# Fitting a nanobody to a lipoyl-binding domain

A loop aspartate, flanked by other acidic side chains and by strands bearing nonpolar ones, marks this site on a lipoyl-binding domain-containing protein from Burkholderiales. All complexes described here are modelled, and all outcomes are predicted rather than measured.

Target sequence: MSQEIEIRTDTAGTLLKIVAAPDALMSAGDDIAIMESMKMEIPLQAPAAGFIAEFFFEEGALLEEDAVLARFVLS

Starting nanobody: QVQLVESGGGLVQAGGSLRLSCAVSGRTLSNRRMGWFRQAPGKEREFVATISRRGTRTLYADSVKGRFTISRDTAKNMVFLQMNSLKIEDTALYYCAVDQYYGWYDGPFENLYTYWGQGTQVTVSS

Structure prediction before any mutation:
């Protein structure tokens, strides 16, 4: 069976952009989303080959550190 | 280009303590998510602990919770593993690992880490 992980924010901030399309195959390092924190844009990147099964927030959301942003299925 | 060097392993009696250190060289990989794994003879390598790039979040394997503490010194680009109340089953080669990508994840999987050290041996005797 496929392994699944939760993609979490590593800092509080605004979910500026959702880059990954759900169910689209990704490579390690591909951008999943971009956060804005203290006027800096910070990518959240795929840790390995896989895909996003679902996102839990919309663009513009204010997120705390360690919020569960998405469910990611490892290939 | 990127090197991880573990240190602090050795022989210790059950109930004792050891502190492992890992230094990461390579300026492009400062302040990344890091972790510890271990491999006992005849077993597969298993997750021990991980720490977020800022040091504000940690995750531990159930087998070490309450006994091991992961910490980091971001200025020195180092990570540490304080191991207390050591048991014979903690005997293993301990590896430091670092993720070159940005993110924080709740998974204990090896493929979430890009670069690995050579390991430092911890041997716990009765």
């Amino acid at each position: 069976m496929s392994q699944e992980i939760e993609i979490r924010t590593d800092t509080a901030g605004t979910l500026l952009k959702i880059v990954a399309a759900p169910d689209a195959l990704m490579s390690a390092g591909d951008d999943i989303a971009i956060m804005e924190s203290m006027k800096m844009e910070i990518p959240l990147q795929a840790p390995a080959a896989g895909f996003i099964a679902e996102f839990f927030f919309e663009e513009g959301a204010l997120l705390e550190e360690d919020a569960v942003l998405a469910r990611f299925v490892l290939s | 280009q990127v090197q991880l060097v573990e240190s602090g392993g050795g022989l210790v009696q059950a109930g004792g303590s050891l502190r492992l250190s890992c230094a990461v060289s390579g300026r492009t990989l400062s302040n990344r998510r890091m972790g510890w794994f271990r491999q006992a003879p005849g077993k597969e390598r298993e997750f021990v602990a991980t720490i977020s790039r800022r040091g504000t979040r940690t995750l531990y394997a159930d087998s070490v919770k309450g006994r091991f503490t992961i910490s980091r010194d971001t200025a020195k680009n180092m990570v540490f593993l304080q191991m207390n109340s050591l048991k014979i089953e903690d005997t293993a080669l301990y590896y430091c690992a670092v993720d070159q990508y940005y993110g924080w994840y709740d998974g204990p999987f090896e493929n979430l880490y890009t670069y690995w050290g050579q390991g430092t041996q911890v041997t716990v005797s009765s």

Numbering is sequential along each chain, not by an antibody scheme. The binder's CDR2 loop faces target Asp10, Glu65 and Asp66, while CDR3 lies along the strands around target Ile5 and Gln45. Each trial alters the baseline, the best binder so far.

## Trial 1

Is binding preserved, improved or reduced following Leu112 to Ile in CDR3?

Prediction: Greatly reduced. Leucine rests against target Ile5 and Pro47, whereas the isoleucine variant has no reliable placement on the target. Branching closer to the backbone may fit poorly in this version of the loop. Leu112 stays.

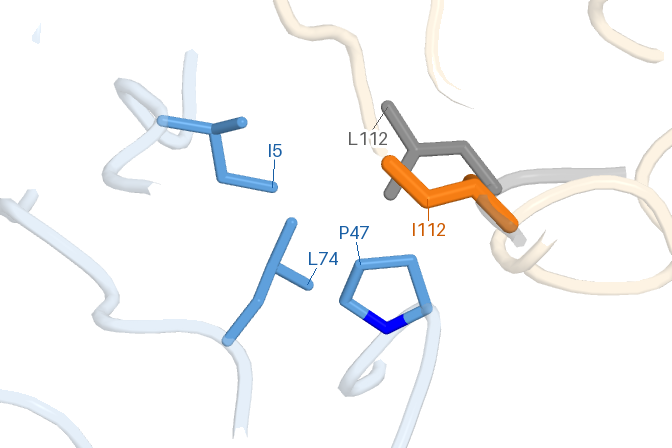
Leu112 to Ile near target Ile5, Pro47 and Leu74, with the old side chain gray, the new one orange and target residues blue. These views use one predicted model apiece and draw its polar contacts as dashes; the text counts only contacts that most of the models share.

## Trial 2

In the model, does Asp99 to Asn in CDR3 tighten or loosen the complex?

Prediction: It loosens the complex. Aspartate makes no lasting target contact, and asparagine only grazes target Pro47, so the contacts do not explain the loss. The baseline is unchanged.

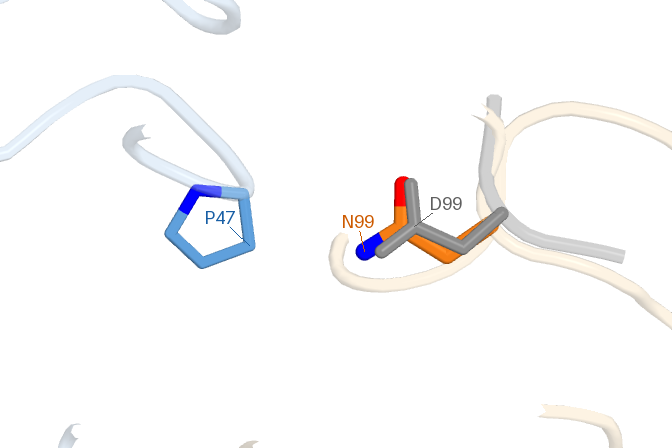
Asp99 to Asn near target Pro47.

## Trial 3

What is the binding outcome of Trp104 to His with Tyr105 to Leu in CDR3?

Prediction: A large reduction. Trp104 pairs backbones with target Arg8, lies against Arg8 and Asp10, and hydrogen-bonds to Asp66. Tyr105 covers target Ile5, Ile7 and Pro47 and bonds to the Gln45 backbone. The variant has no dependable pose and is dropped. Smaller side chains probably leave these surfaces underfilled, though either substitution could be responsible.

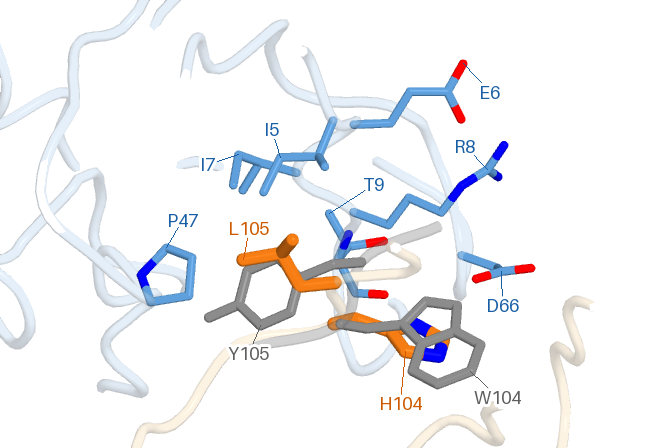
Trp104 to His and Tyr105 to Leu near target Ile5, Ile7, Arg8, Pro47 and Asp66.

## Trial 4

Is binding preserved, improved or reduced following Tyr102 to Phe with Gly103 to Pro in CDR3?

Prediction: Sharply reduced. Tyr102 sits against target Pro43 and forms backbone hydrogen bonds with Gln45, while Gly103 brushes target Leu44. The variant cannot be placed with confidence. Proline may distort the neighbouring backbone pairing, but its effect is not separated from losing the tyrosine hydroxyl. Neither substitution is kept.

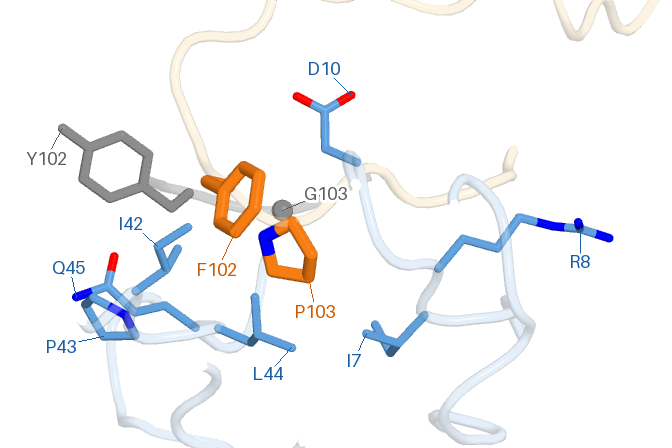
Tyr102 to Phe and Gly103 to Pro near target Pro43, Leu44 and Gln45.

## Trial 5

Does Arg53 to Lys in CDR2 tighten or loosen the modelled complex?

Prediction: It loosens the complex greatly. Arginine forms a salt bridge with target Asp10. Lysine keeps the charge yet yields no settled pose, suggesting that arginine's reach or its flat, hydrogen-bonding guanidinium group matters. Arg53 remains.

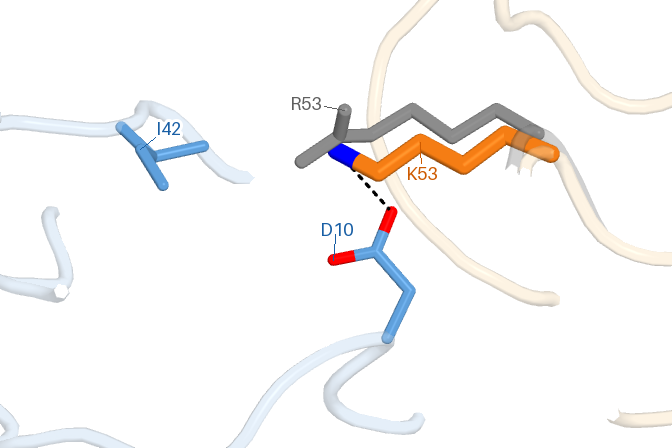
Arg53 to Lys near target Asp10 and Ile42.

## Trial 6

What is the binding outcome of Tyr101 to Leu with Tyr102 to Met in CDR3?

Prediction: A large reduction. Tyr101 lies over target Ala28, Gly29 and Gln45, and Tyr102 over Pro43. The replacements give no trustworthy pose and are discarded. Flat rings may suit this surface better than aliphatic chains, although neither position is tested alone here.

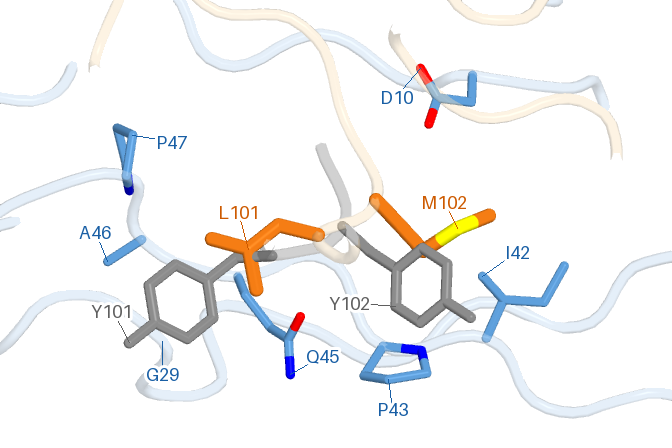
Tyr101 to Leu and Tyr102 to Met near target Gly29, Pro43 and Gln45.

## Trial 7

Is binding preserved, improved or reduced following Ser52 to Asn in CDR2?

Prediction: Improved. Serine has no steady partner on the target, while asparagine hydrogen-bonds to target Asp10. The longer amide side chain probably spans a gap that serine cannot. Asn52 joins the baseline.

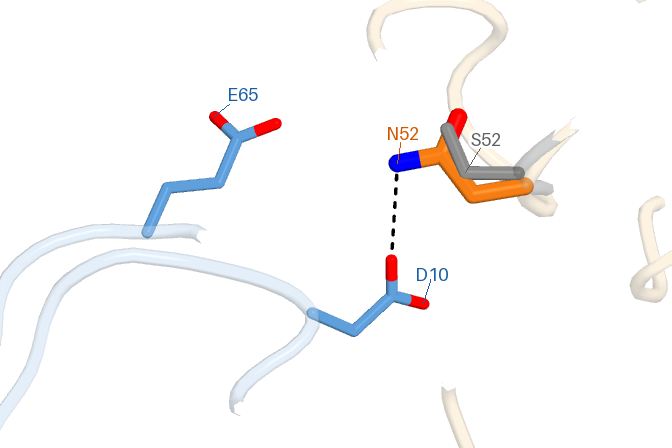
Ser52 to Asn near target Asp10 and Glu65.

## Trial 8

Does Arg57 to Asn in CDR2, with Phe109 to Tyr in CDR3, tighten or loosen the modelled complex?

Prediction: It tightens the complex. Position 57 trades salt bridges with target Glu65 and Asp66 for a hydrogen bond to Glu65, still resting against Asp66. Tyr109 keeps phenylalanine's contacts with target Gln3, Ile5 and Leu74, and binder Leu112 now reaches Leu74 too. Neither substitution can be credited alone, and both are carried forward.

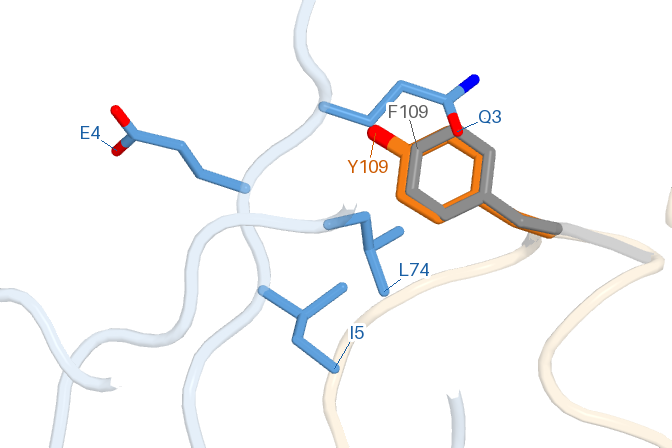
Phe109 to Tyr near target Gln3, Ile5 and Leu74.

## Trial 9

What is the binding outcome of Gly103 to Glu in CDR3?

Prediction: A large reduction. Glycine lightly touches target Leu44, and with glutamate the binder's placement becomes uncertain. As proline also accompanies a loss here, the position may need glycine's small size or backbone freedom. Extra negative charge could also be unwelcome on this acidic target. Gly103 stays.

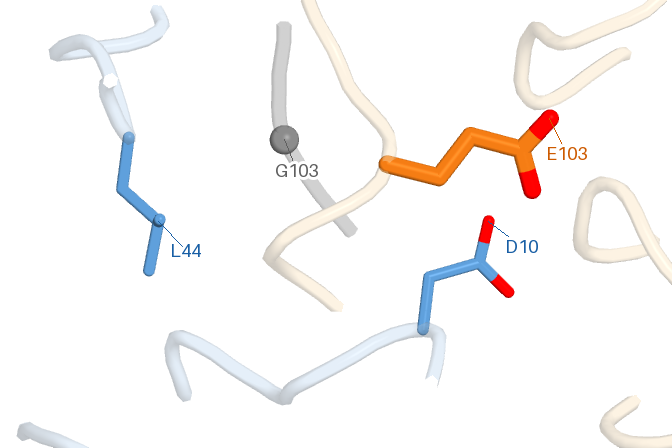
Gly103 to Glu near target Asp10 and Leu44.

## Trial 10

Is binding preserved, improved or reduced following Asp106 to Ser in CDR3?

Prediction: Improved. Aspartate bonds to the backbone of target Glu6 but puts a negative charge near its carboxylate. Serine retains the backbone bonds and packing and adds a hydrogen bond to Glu6, plausibly turning repulsion into attraction. Ser106 enters the baseline.

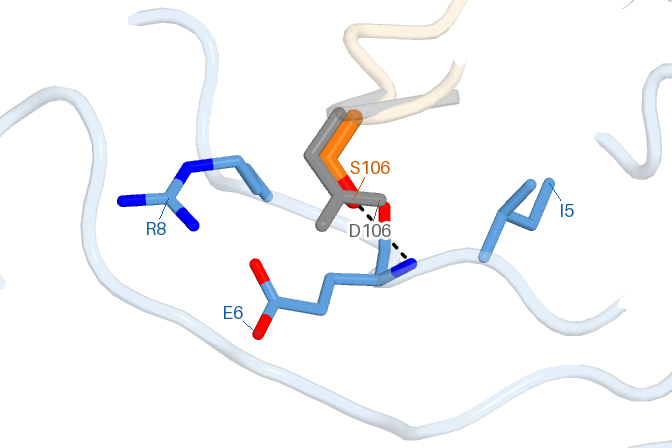
Asp106 to Ser near target Ile5, Glu6 and Arg8.

## Trial 11

Does Tyr102 to His in CDR3 tighten or loosen the modelled complex?

Prediction: Neither; the complex is about the same. Histidine keeps both the packing against target Pro43 and the backbone bonds with Gln45. A ring on a well-placed backbone may be enough here. Without a clear gain, the baseline retains Tyr102.

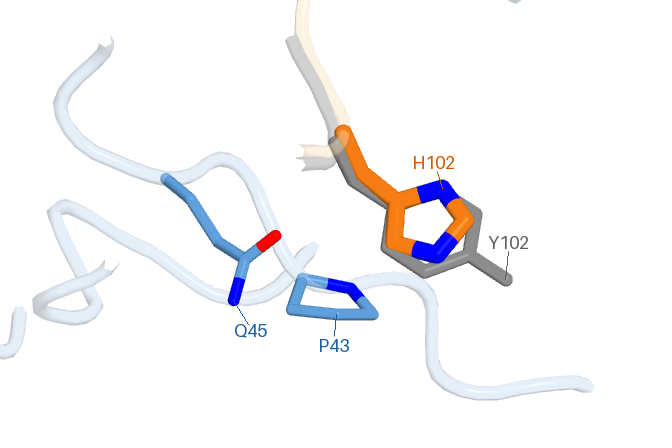
Tyr102 to His near target Pro43 and Gln45.

## Trial 12

What is the binding outcome of Arg54 to Tyr in CDR2?

Prediction: A large reduction. Arginine forms a salt bridge with target Glu65, bonds to the Asp10 backbone and leans on Thr11. Tyrosine touches Thr11 and Met38 but loses the polar links, which packing apparently cannot replace. Binder Asn57 also loses target Glu65, and binder Leu112 loses target Leu74. Arg54 stays.

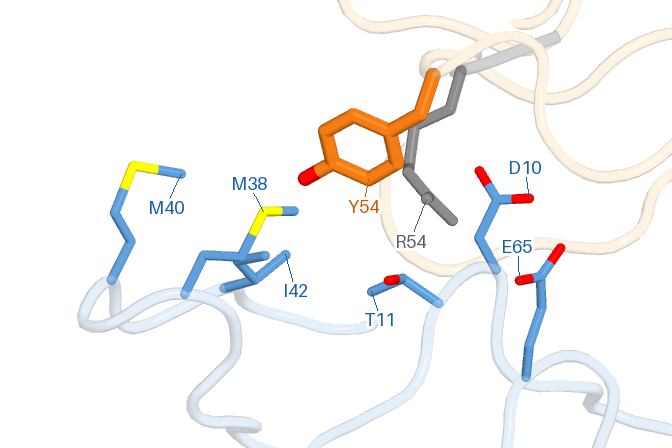
Arg54 to Tyr near target Asp10, Thr11, Met38 and Glu65.

## Trial 13

Is binding preserved, improved or reduced following Asn111 to Gln with Leu112 to Ile in CDR3?

Prediction: Improved. Asn111 only skims target Pro47, Ala48 and Leu74, whereas the longer glutamine hydrogen-bonds to Gln3 and settles against Leu74. Ile112 keeps target Pro47 and Leu74 but gives up Ile5. Both substitutions are adopted. Since isoleucine alone fares far worse in trial 1, its effect seems to depend on Gln111, the substitutions adopted in between, or both.

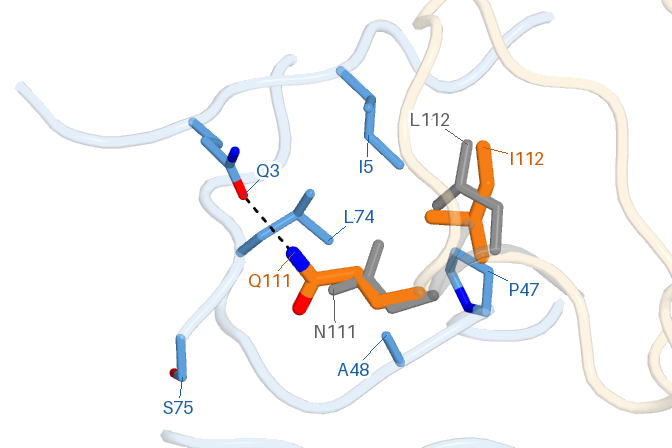
Asn111 to Gln and Leu112 to Ile near target Gln3, Ile5, Pro47 and Leu74.

## Trial 14

Does Tyr105 to Arg in CDR3 tighten or loosen the modelled complex?

Prediction: It loosens the complex severely. Tyrosine covers the nonpolar patch of target Ile5, Ile7 and Pro47 while bonding to the Gln45 backbone. Arginine yields no reliable pose, perhaps because burying a charge there is costly. Tyr105 remains.

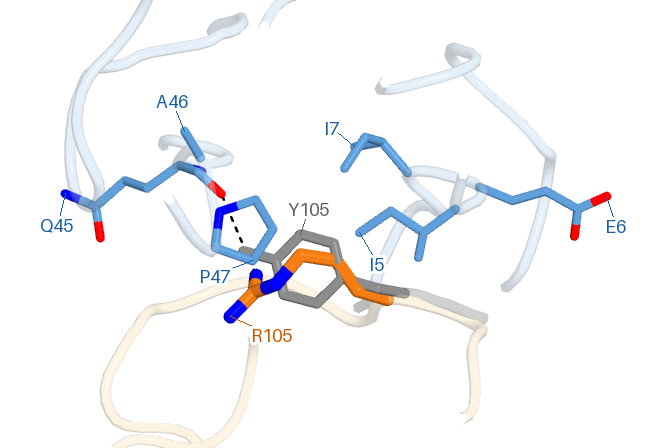
Tyr105 to Arg near target Ile5, Ile7, Gln45 and Pro47.

## Trial 15

What is the binding outcome of Tyr109 to Arg in CDR3?

Prediction: A large reduction. Tyrosine, like phenylalanine before it, lies across target Gln3, Ile5 and Leu74. Arginine leaves the pose unresolved, suggesting that this largely nonpolar surface prefers a ring to a flexible, charged chain. The baseline keeps Tyr109.

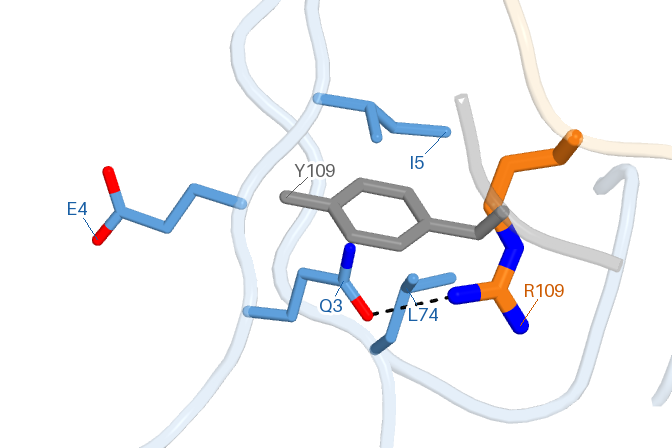
Tyr109 to Arg near target Gln3, Ile5 and Leu74.

## Trial 16

Is binding preserved, improved or reduced following Tyr101 to Asn with Trp104 to Tyr in CDR3?

Prediction: Greatly reduced. No convincing pose emerges. Asparagine may cover too little of target Ala28, Gly29 and Gln45, and tyrosine may not reproduce tryptophan's fit against Arg8 and Asp10 or its bond to Asp66. The effects cannot be separated, and neither substitution is kept.

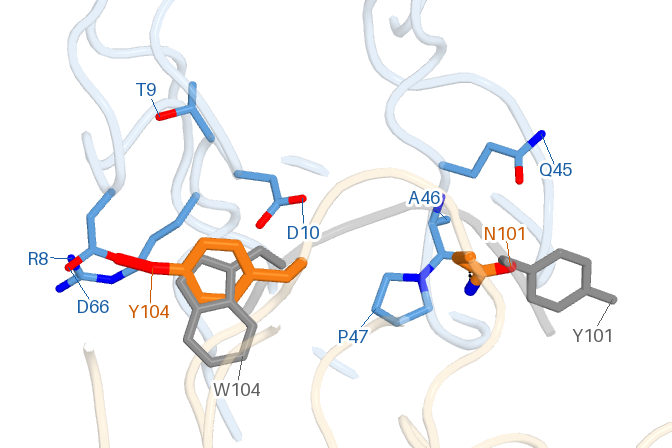
Tyr101 to Asn and Trp104 to Tyr near target Arg8, Asp10, Gln45 and Asp66.

## What this target wants from a binder

The best design, predicted to bind far better than the start, comes from trial 13. It carries Ser52 to Asn, Arg57 to Asn, Asp106 to Ser, Phe109 to Tyr, Asn111 to Gln and Leu112 to Ile.

Final nanobody: QVQLVESGGGLVQAGGSLRLSCAVSGRTLSNRRMGWFRQAPGKEREFVATINRRGTNTLYADSVKGRFTISRDTAKNMVFLQMNSLKIEDTALYYCAVDQYYGWYSGPYEQIYTYWGQGTQVTVSS

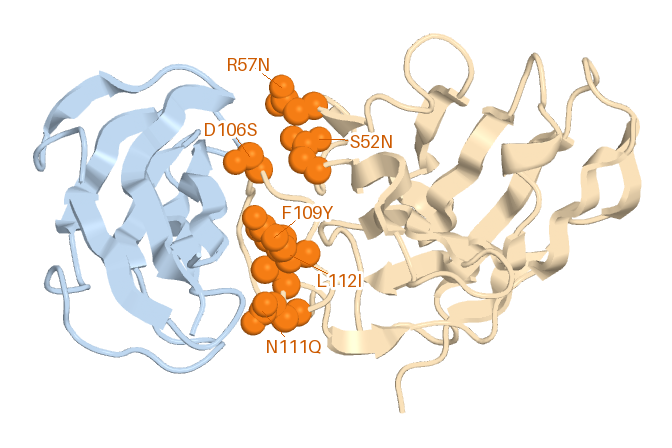
The final complex, with the target pale blue, the binder pale orange and side chains that differ from the start as orange spheres.

In CDR2, the predictions favor hydrogen-bond donors facing target Asp10 and Glu65: arginines at binder positions 53 and 54 and asparagine at 52. Position 57 can be neutral, at least alongside Tyr109.

In CDR3, they favor aromatic rings at 105 and 109 over the nonpolar surface around target Ile5. Tyr101 and Trp104 also appear worth keeping, though only paired substitutions test them. Position 102 accepts tyrosine or histidine, with glycine beside it at 103. A small, neutral donor at 106 suits target Glu6, and Gln111 with Ile112 suits the area around target Leu74.

The predictions argue against acidic side chains at 103 or 106, arginine on the nonpolar patch, and trading Arg54's polar links for packing. Even conservative substitutions, such as lysine at 53 or asparagine at 99, can weaken predicted binding.